Scientist: The target is a DUF1836 domain-containing protein from Eubacteriales.

Target sequence: MIRVENYLKGETMKLMRWQEMPDFEIYSDQLLTIVNQQLSFFPIEITNSMINNYVKQKVMPLPVRKKYQKVHIARLIVLSLLKTAYSIEEISKYFKSYPAESDYDRFCDTFEQLWNSDSLTPASPGDVTELLLATVLSKQRALRLLTEKGNIQ

Starting minibinder: MPTEEQRRFFRELLRRWEERLLRLIRSGNASPEEFRFVQRQIRATQAQIDRLEEELARRRRRRRR

This is the structural model for those sequences.
């Protein structure tokens, strides 16, 4: 089991922003390596099987000649984080309102703010992104605490 | 040109994975599963770089003509 150290001893979580993403097309194994690196501190391992399922369920755009682009990197990061607490149908609704090309960087800002703070209380009750991410992070904190209680005896 | 950009990108990605591995070693509390995961990612990223270096070598041969 990959363990997330929520307090990595002074480490600050930083997600790649849209402008930092490659301007070139990539294959699925390259997409996996990029996204797995970005989420390496979270208990998620992204596989080709997951990418294929997301394309089949239309929450990821179709690749062109087996090649992927910035939008695939951004969507896979968002999908992977939200999938820990939400269904693909719910995430699909999110993408319709918050397309990656325009909203990915705000998602990253919100994630980093909540990840790096001691409080998971949303500051803005009408901010969908903040509400979704607070739930994700609250779930992960609860699961970590349950594991620690089992280890303490 | 795109292959050189790709190589630079994945070399930086490899450096970040290797830094992650060093942090796991220094922490002293990483599980064997965490080590295996990071090591798999390092091997995969190196393989991607190797393919790109082969493509660059092939393109150099074509340019010499």
């Amino acid at each position: 089991m990959i363990r997330v150290e929520n307090y990595l001893k002074g480490e600050t979580m930083k997600l790649m922003r849209w402008q930092e993403m490659p301007d070139f097309e990539i294959y699925s194994d390259q997409l996996l390596t990029i996204v797995n690196q970005q989420l390496s501190f979270f208990p998620i391992e992204i596989t080709n099987s997951m990418i294929n399922n997301y394309v089949k369920q239309k929450v990821m755009p179709l690749p062109v000649r087996k090649k992927y682009q910035k939008v695939h990197i951004a969507r896979l990061i968002v999908l992977s984080l939200l999938k820990t607490a939400y269904s693909i149908e719910e995430i699909s609704k999110y993408f319709k309102s918050y397309p990656a090309e325009s909203d990915y960087d705000r998602f990253c800002d919100t994630f980093e703010q909540l990840w790096n703070s001691d409080s998971l209380t949303p500051a803005s009750p009408g901010d969908v992104t903040e509400l979704l991410l607070a739930t994700v992070l609250s779930k992960q904190r609860a699961l970590r605490l349950l594991t620690e209680k089992g280890n303490i005896q | 040109m795109p292959t050189e950009e790709q190589r630079r990108f994945f070399r930086e990605l490899l450096r970040r994975w290797e830094e992650r591995l060093l942090r796991l070693i220094r922490s002293g509390n990483a599980s064997p599963e965490e080590f295996r995961f990071v090591q798999r990612q390092i091997r995969a990223t190196q393989a991607q770089i190797d393919r790109l270096e082969e493509e660059l070598a092939r393109r150099r041969r074509r340019r010499r003509r």

All structures and binding outcomes here are computed predictions, not measurements.

Scientist: What does F10H do in the binder's first helix?

Colleague: It ranks far worse. F10 nestles against target F24, Q30 and I34, whereas with histidine the binder cannot be placed reliably. A smaller, more polar ring probably suits this largely greasy patch poorly.

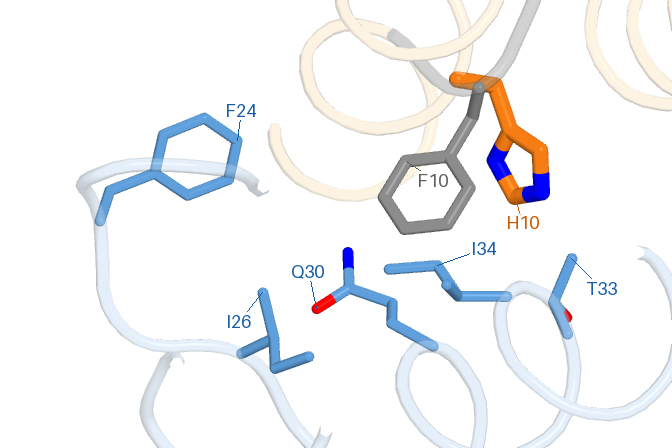
F10H near target F24, Q30 and I34, with the old side chain gray, the new one orange and target residues blue. Throughout, dashed lines are the polar contacts of just the one model drawn; the text counts only contacts that most of the models share.

Scientist: And F37A, in the second helix?

Colleague: That ranks worse. The phenylalanine lies against target N36 and E45; alanine keeps neither contact, and the binder shifts. The ring may help brace this helix.

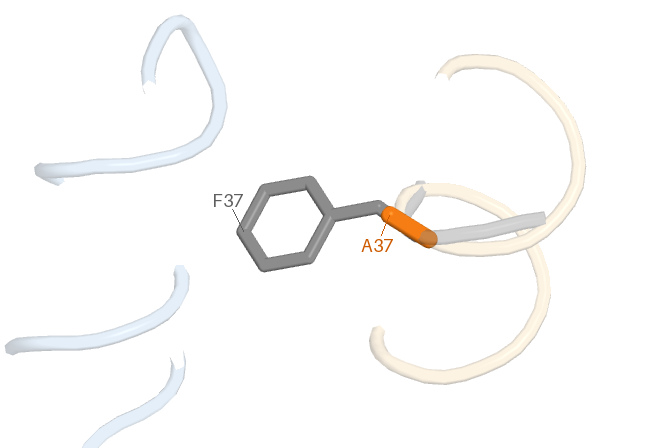
F37A, with the old binder laid onto the new pose and no target residue close enough to draw.

Scientist: How about Q6M, in the first helix?

Colleague: It ranks below the parent. Glutamine touches target F24 and hydrogen-bonds to the backbone of E25. Methionine keeps the F24 contact but has no amide to make that bond.

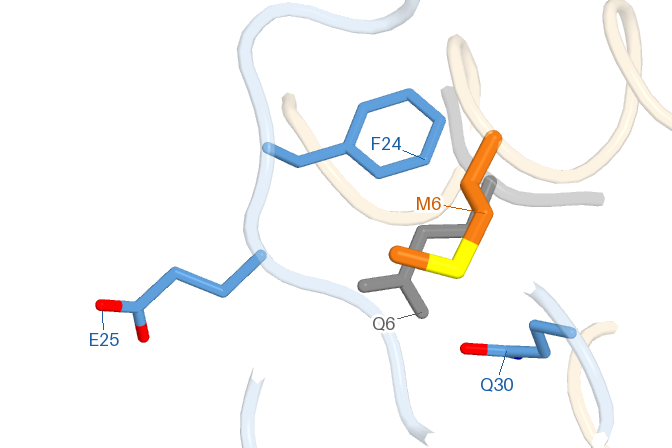
Q6M beside target F24, E25 and Q30.

Scientist: What comes of A44R, in the second helix?

Colleague: A worse ranking. Alanine only grazes target T33, while arginine forms a salt bridge with target E45. Despite that attractive pairing, the long side chain may be awkward here.

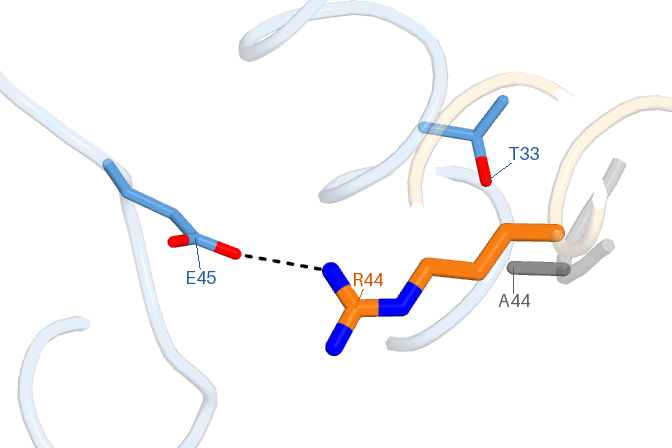
A44R with target T33 and E45.

Scientist: What about Q6Y?

Colleague: Tyrosine ranks worse too. It preserves the F24 contact and the E25 backbone bond on the target, and adds contact with I26. Losing that bond therefore cannot be a general explanation for this position.

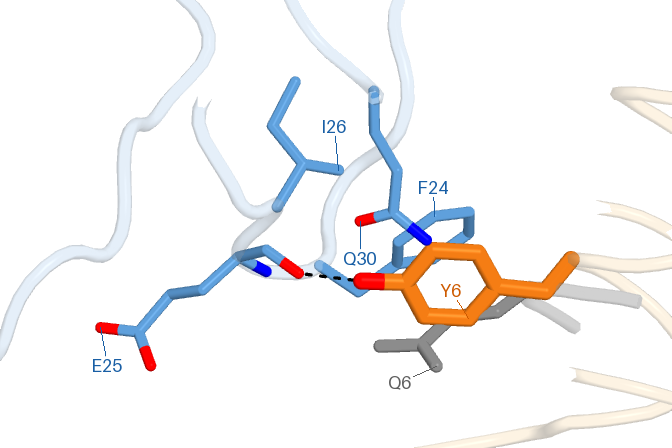
Q6Y among target F24, E25, I26 and Q30.

Scientist: And Q6I?

Colleague: Worse than the parent. Isoleucine touches target F24 without bonding to E25, and binder F9 loses its own F24 contact. Gains elsewhere, including binder F10 against target T33 and a hydrogen bond from binder Q41 to target E45, apparently don't compensate.

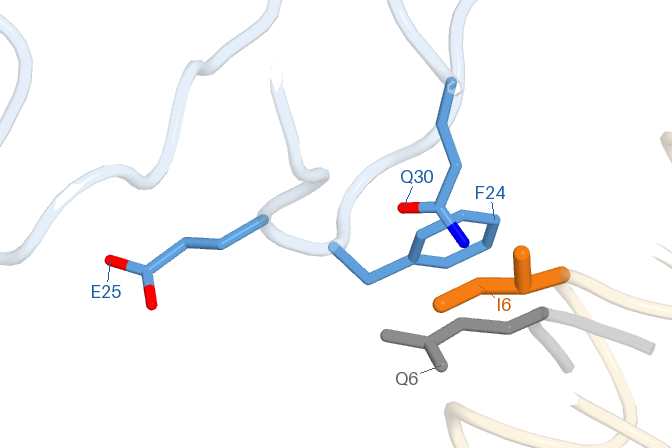
Q6I next to target F24, E25 and Q30.

Scientist: How does R23S fare, later in the first helix?

Colleague: It ranks better and becomes the parent. Arginine's salt bridge with target E11 gives way to a hydrogen bond from serine. An exposed salt bridge can be worth little once a long, flexible side chain is pinned down, which might explain the result.

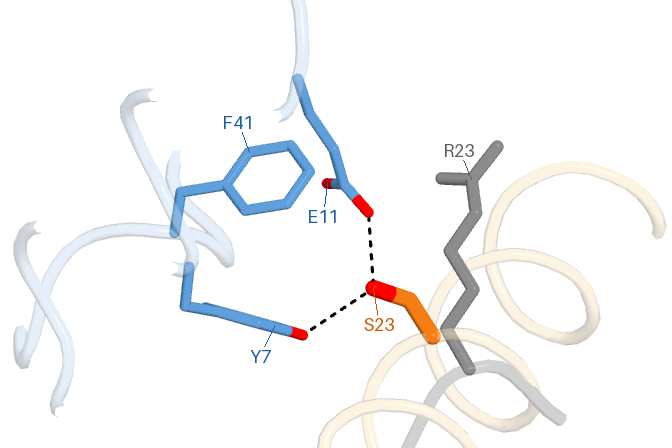
R23S with target Y7, E11 and F41.

Scientist: With S23 in place, what does F37Y do?

Colleague: The design ranks worse. Tyrosine still meets target E45 but loses N36, and the binder moves. Taken with the alanine result, this suggests that the site prefers a large ring without a hydroxyl.

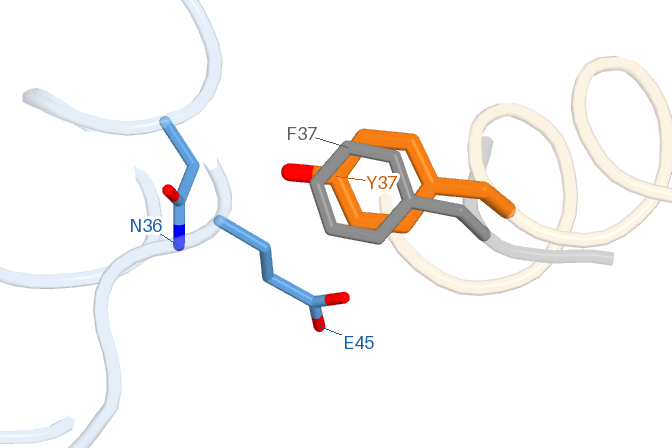
F37Y beside target N36 and E45.

Scientist: And R51L, further along the second helix?

Colleague: This one ranks worse. Leucine cannot replace arginine's salt bridge with target D29 and finds no lasting contact. Binder Q48 also loses its hydrogen bonds to target T33 and the D29 backbone, though binder W17 gains one to T33. The arginine may help seat this end of the helix.

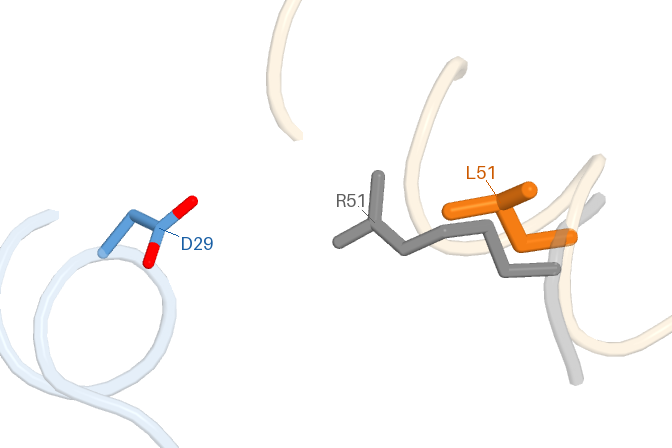
R51L near target D29.

Scientist: What happens with L24G, in the first helix?

Colleague: It ranks far worse, although neither residue holds a steady contact with the target. The binder shifts and its contacts rearrange: R20 leaves target F41 and bonds to S40, while W17 and T45 replace Q48 in bonding to target T33. Glycine favors helices much less than leucine, so I suspect weakened support for the binder's fold.

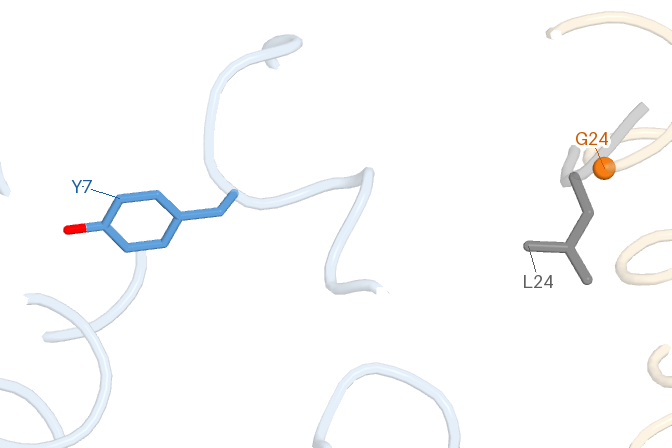
L24G near target Y7.

Scientist: How does F9Y do, near the start of that helix?

Colleague: Far worse than the parent. F9 sits among target M16, P22, F24 and I34, all hydrophobic. Tyrosine loses M16, and binder F10 loses target F24. A hydroxyl may be hard to accommodate in such nonpolar surroundings.

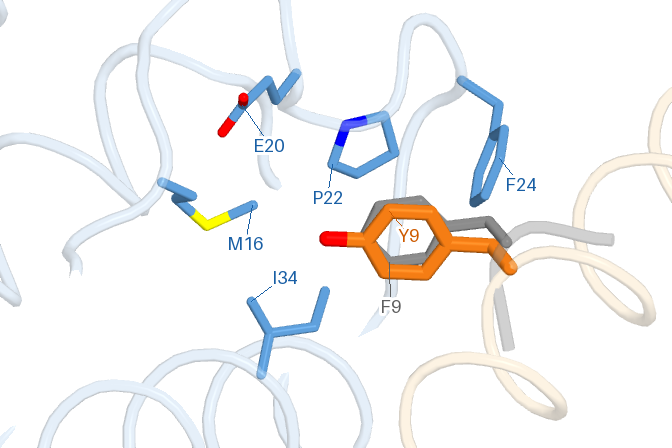
F9Y among target M16, E20, P22, F24 and I34.

Scientist: What about E5K, a turn earlier?

Colleague: That ranks better, so the parent now carries E5K/R23S. Glutamate touches target F24 but lies close to the like charge of D23. Lysine forms a salt bridge with D23 instead. Turning repulsion into attraction plausibly outweighs losing the F24 contact and the one between binder R20 and target F41.

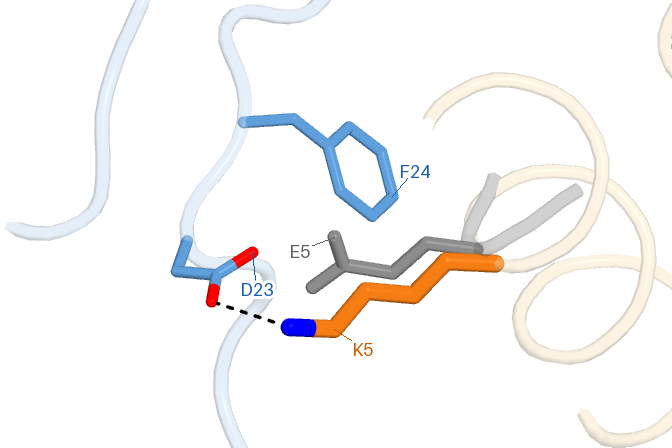
E5K beside target D23 and F24.

Scientist: How does Q6I behave on this parent?

Colleague: Here it ranks far worse. Both residues touch target F24, and this parent's glutamine already lacks the E25 bond. The losses lie elsewhere: binder F10 leaves target F24, and binder W17 and Q48 lose hydrogen bonds to target T33, though binder S23 regains its bond to E11. The branched side chain may disturb how the helix sits.

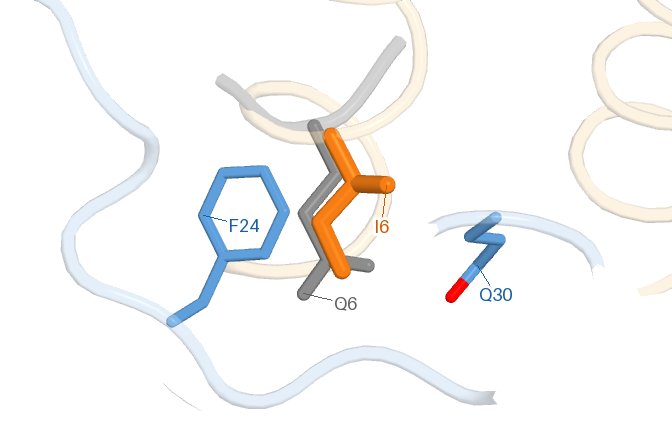
Q6I with target F24 and Q30.

Scientist: And R26F, at the end of the first helix?

Colleague: It ranks worse. Arginine has no regular partner on the target, while phenylalanine reaches V4, and binder F9 picks up target M16. These added contacts don't explain the drop.

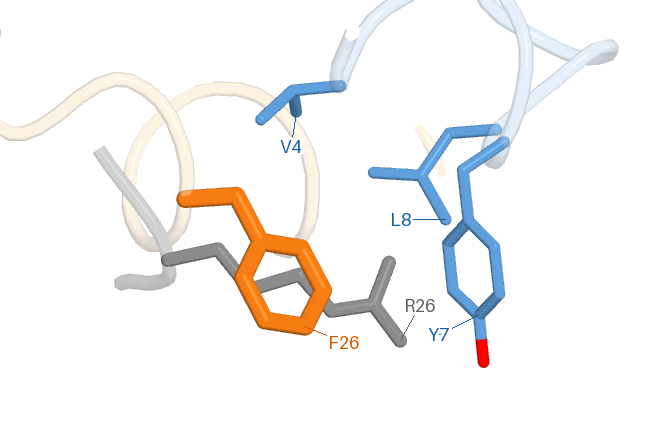
R26F near target V4, Y7 and L8.

Scientist: What does F9Y do with K5 present?

Colleague: Again the ranking is far worse. This time both rings touch the same target residues, P22, F24 and I34, while binder W17 loses its bond to the T33 backbone. Losing M16 cannot account for both rounds, so the hydroxyl itself seems the likelier problem.

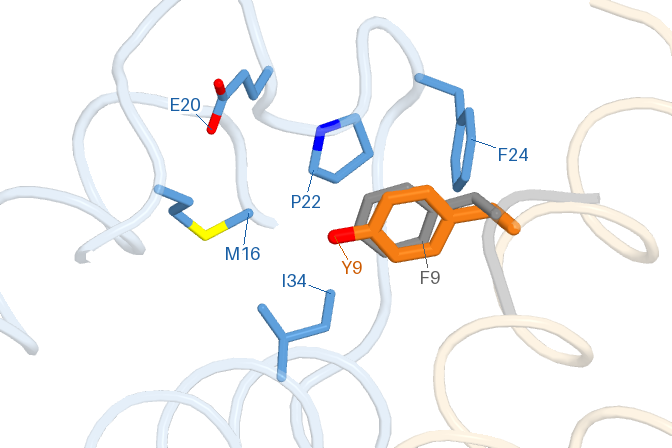
F9Y on the E5K/R23S parent, with target M16, E20, P22, F24 and I34.

Scientist: And Q6L?

Colleague: Leucine ranks far worse. Glutamine's contact with target F24 gives way to a complex with no dependable arrangement. Every replacement tried here is more hydrophobic, so the site may prefer a slender, polar side chain, though the contacts don't settle why.

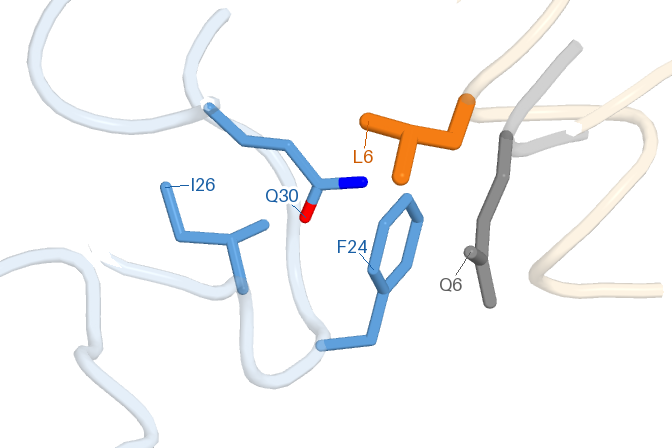
Q6L near target F24, I26 and Q30.

Scientist: How does A44L turn out?

Colleague: It ranks below the parent. Alanine skims target T33, and leucine gains no consistent contact. Binder Q48 loses its T33 bond as binder W17 and Q41 gain bonds there, and binder F9 reaches target M16. Since arginine also ranks worse, a small residue probably fits best.

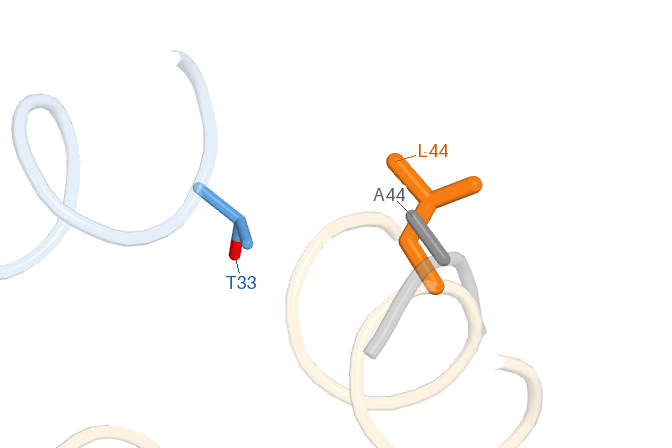
A44L beside target T33.

Scientist: What about L13P, midway along the first helix?

Colleague: The mutation ranks far worse. Leucine rests against target T33, I34 and Q37; with proline, the binder's placement becomes uncertain. Proline removes that bulk and lacks the backbone NH a helix needs, so both packing and fold could suffer.

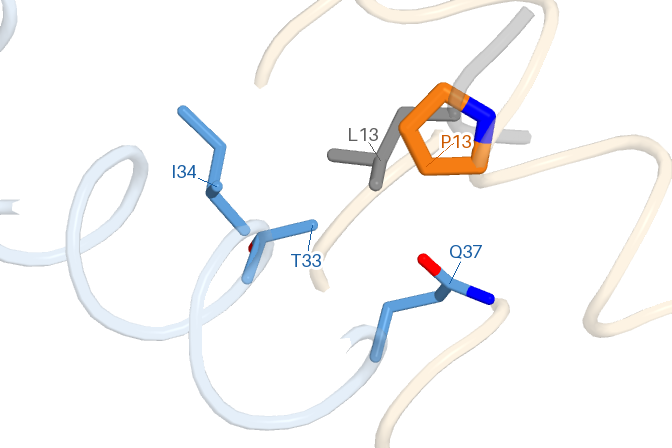
L13P with target T33, I34 and Q37.

Scientist: Which design is best overall?

Colleague: E5K/R23S, which ranks far better than the start and has a confidently predicted interface.

Final sequence: MPTEKQRRFFRELLRRWEERLLSLIRSGNASPEEFRFVQRQIRATQAQIDRLEEELARRRRRRRR

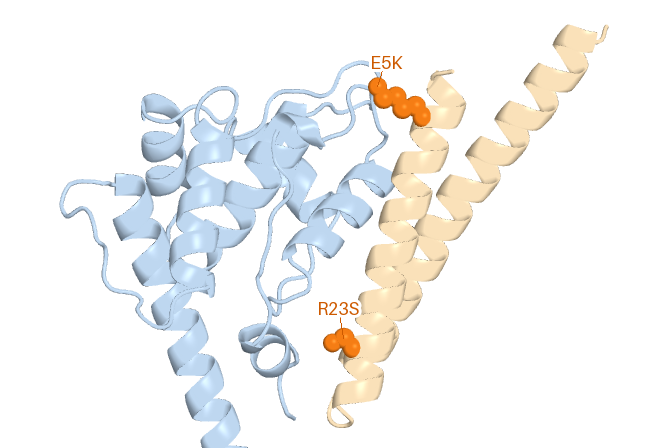
The final complex, with the target pale blue, the binder pale orange and the side chains that differ from the start as orange spheres.

Scientist: So what does this target want from a binder?

Colleague: The predictions favor a hydrophobic face on the first helix: phenylalanines at binder positions 9 and 10 and leucine at 13, covering the target around P22, F24, T33 and I34. Beside them, they favor a positive charge at 5 facing target D23, and glutamine at 6. Binder R16, W17 and R20 extend the interface toward target Q37 and S40, though no mutation tests them.

On the second helix, the modelled complex uses F37 against target N36 and E45, while the untested R40 pairs with E45 and the untested Q48 bonds to D29 and T33. The rankings also prefer serine at binder position 23, alanine at 44, and keeping L24, R26 and R51, even though none of these holds a firm target contact in the final model.

The predictions argue against more polar rings at 9, 10 or 37, hydrophobic replacements at 6, bulk at 44, a negative charge facing target D23, and proline or glycine within the first helix. An added contact alone does not guarantee better predicted binding.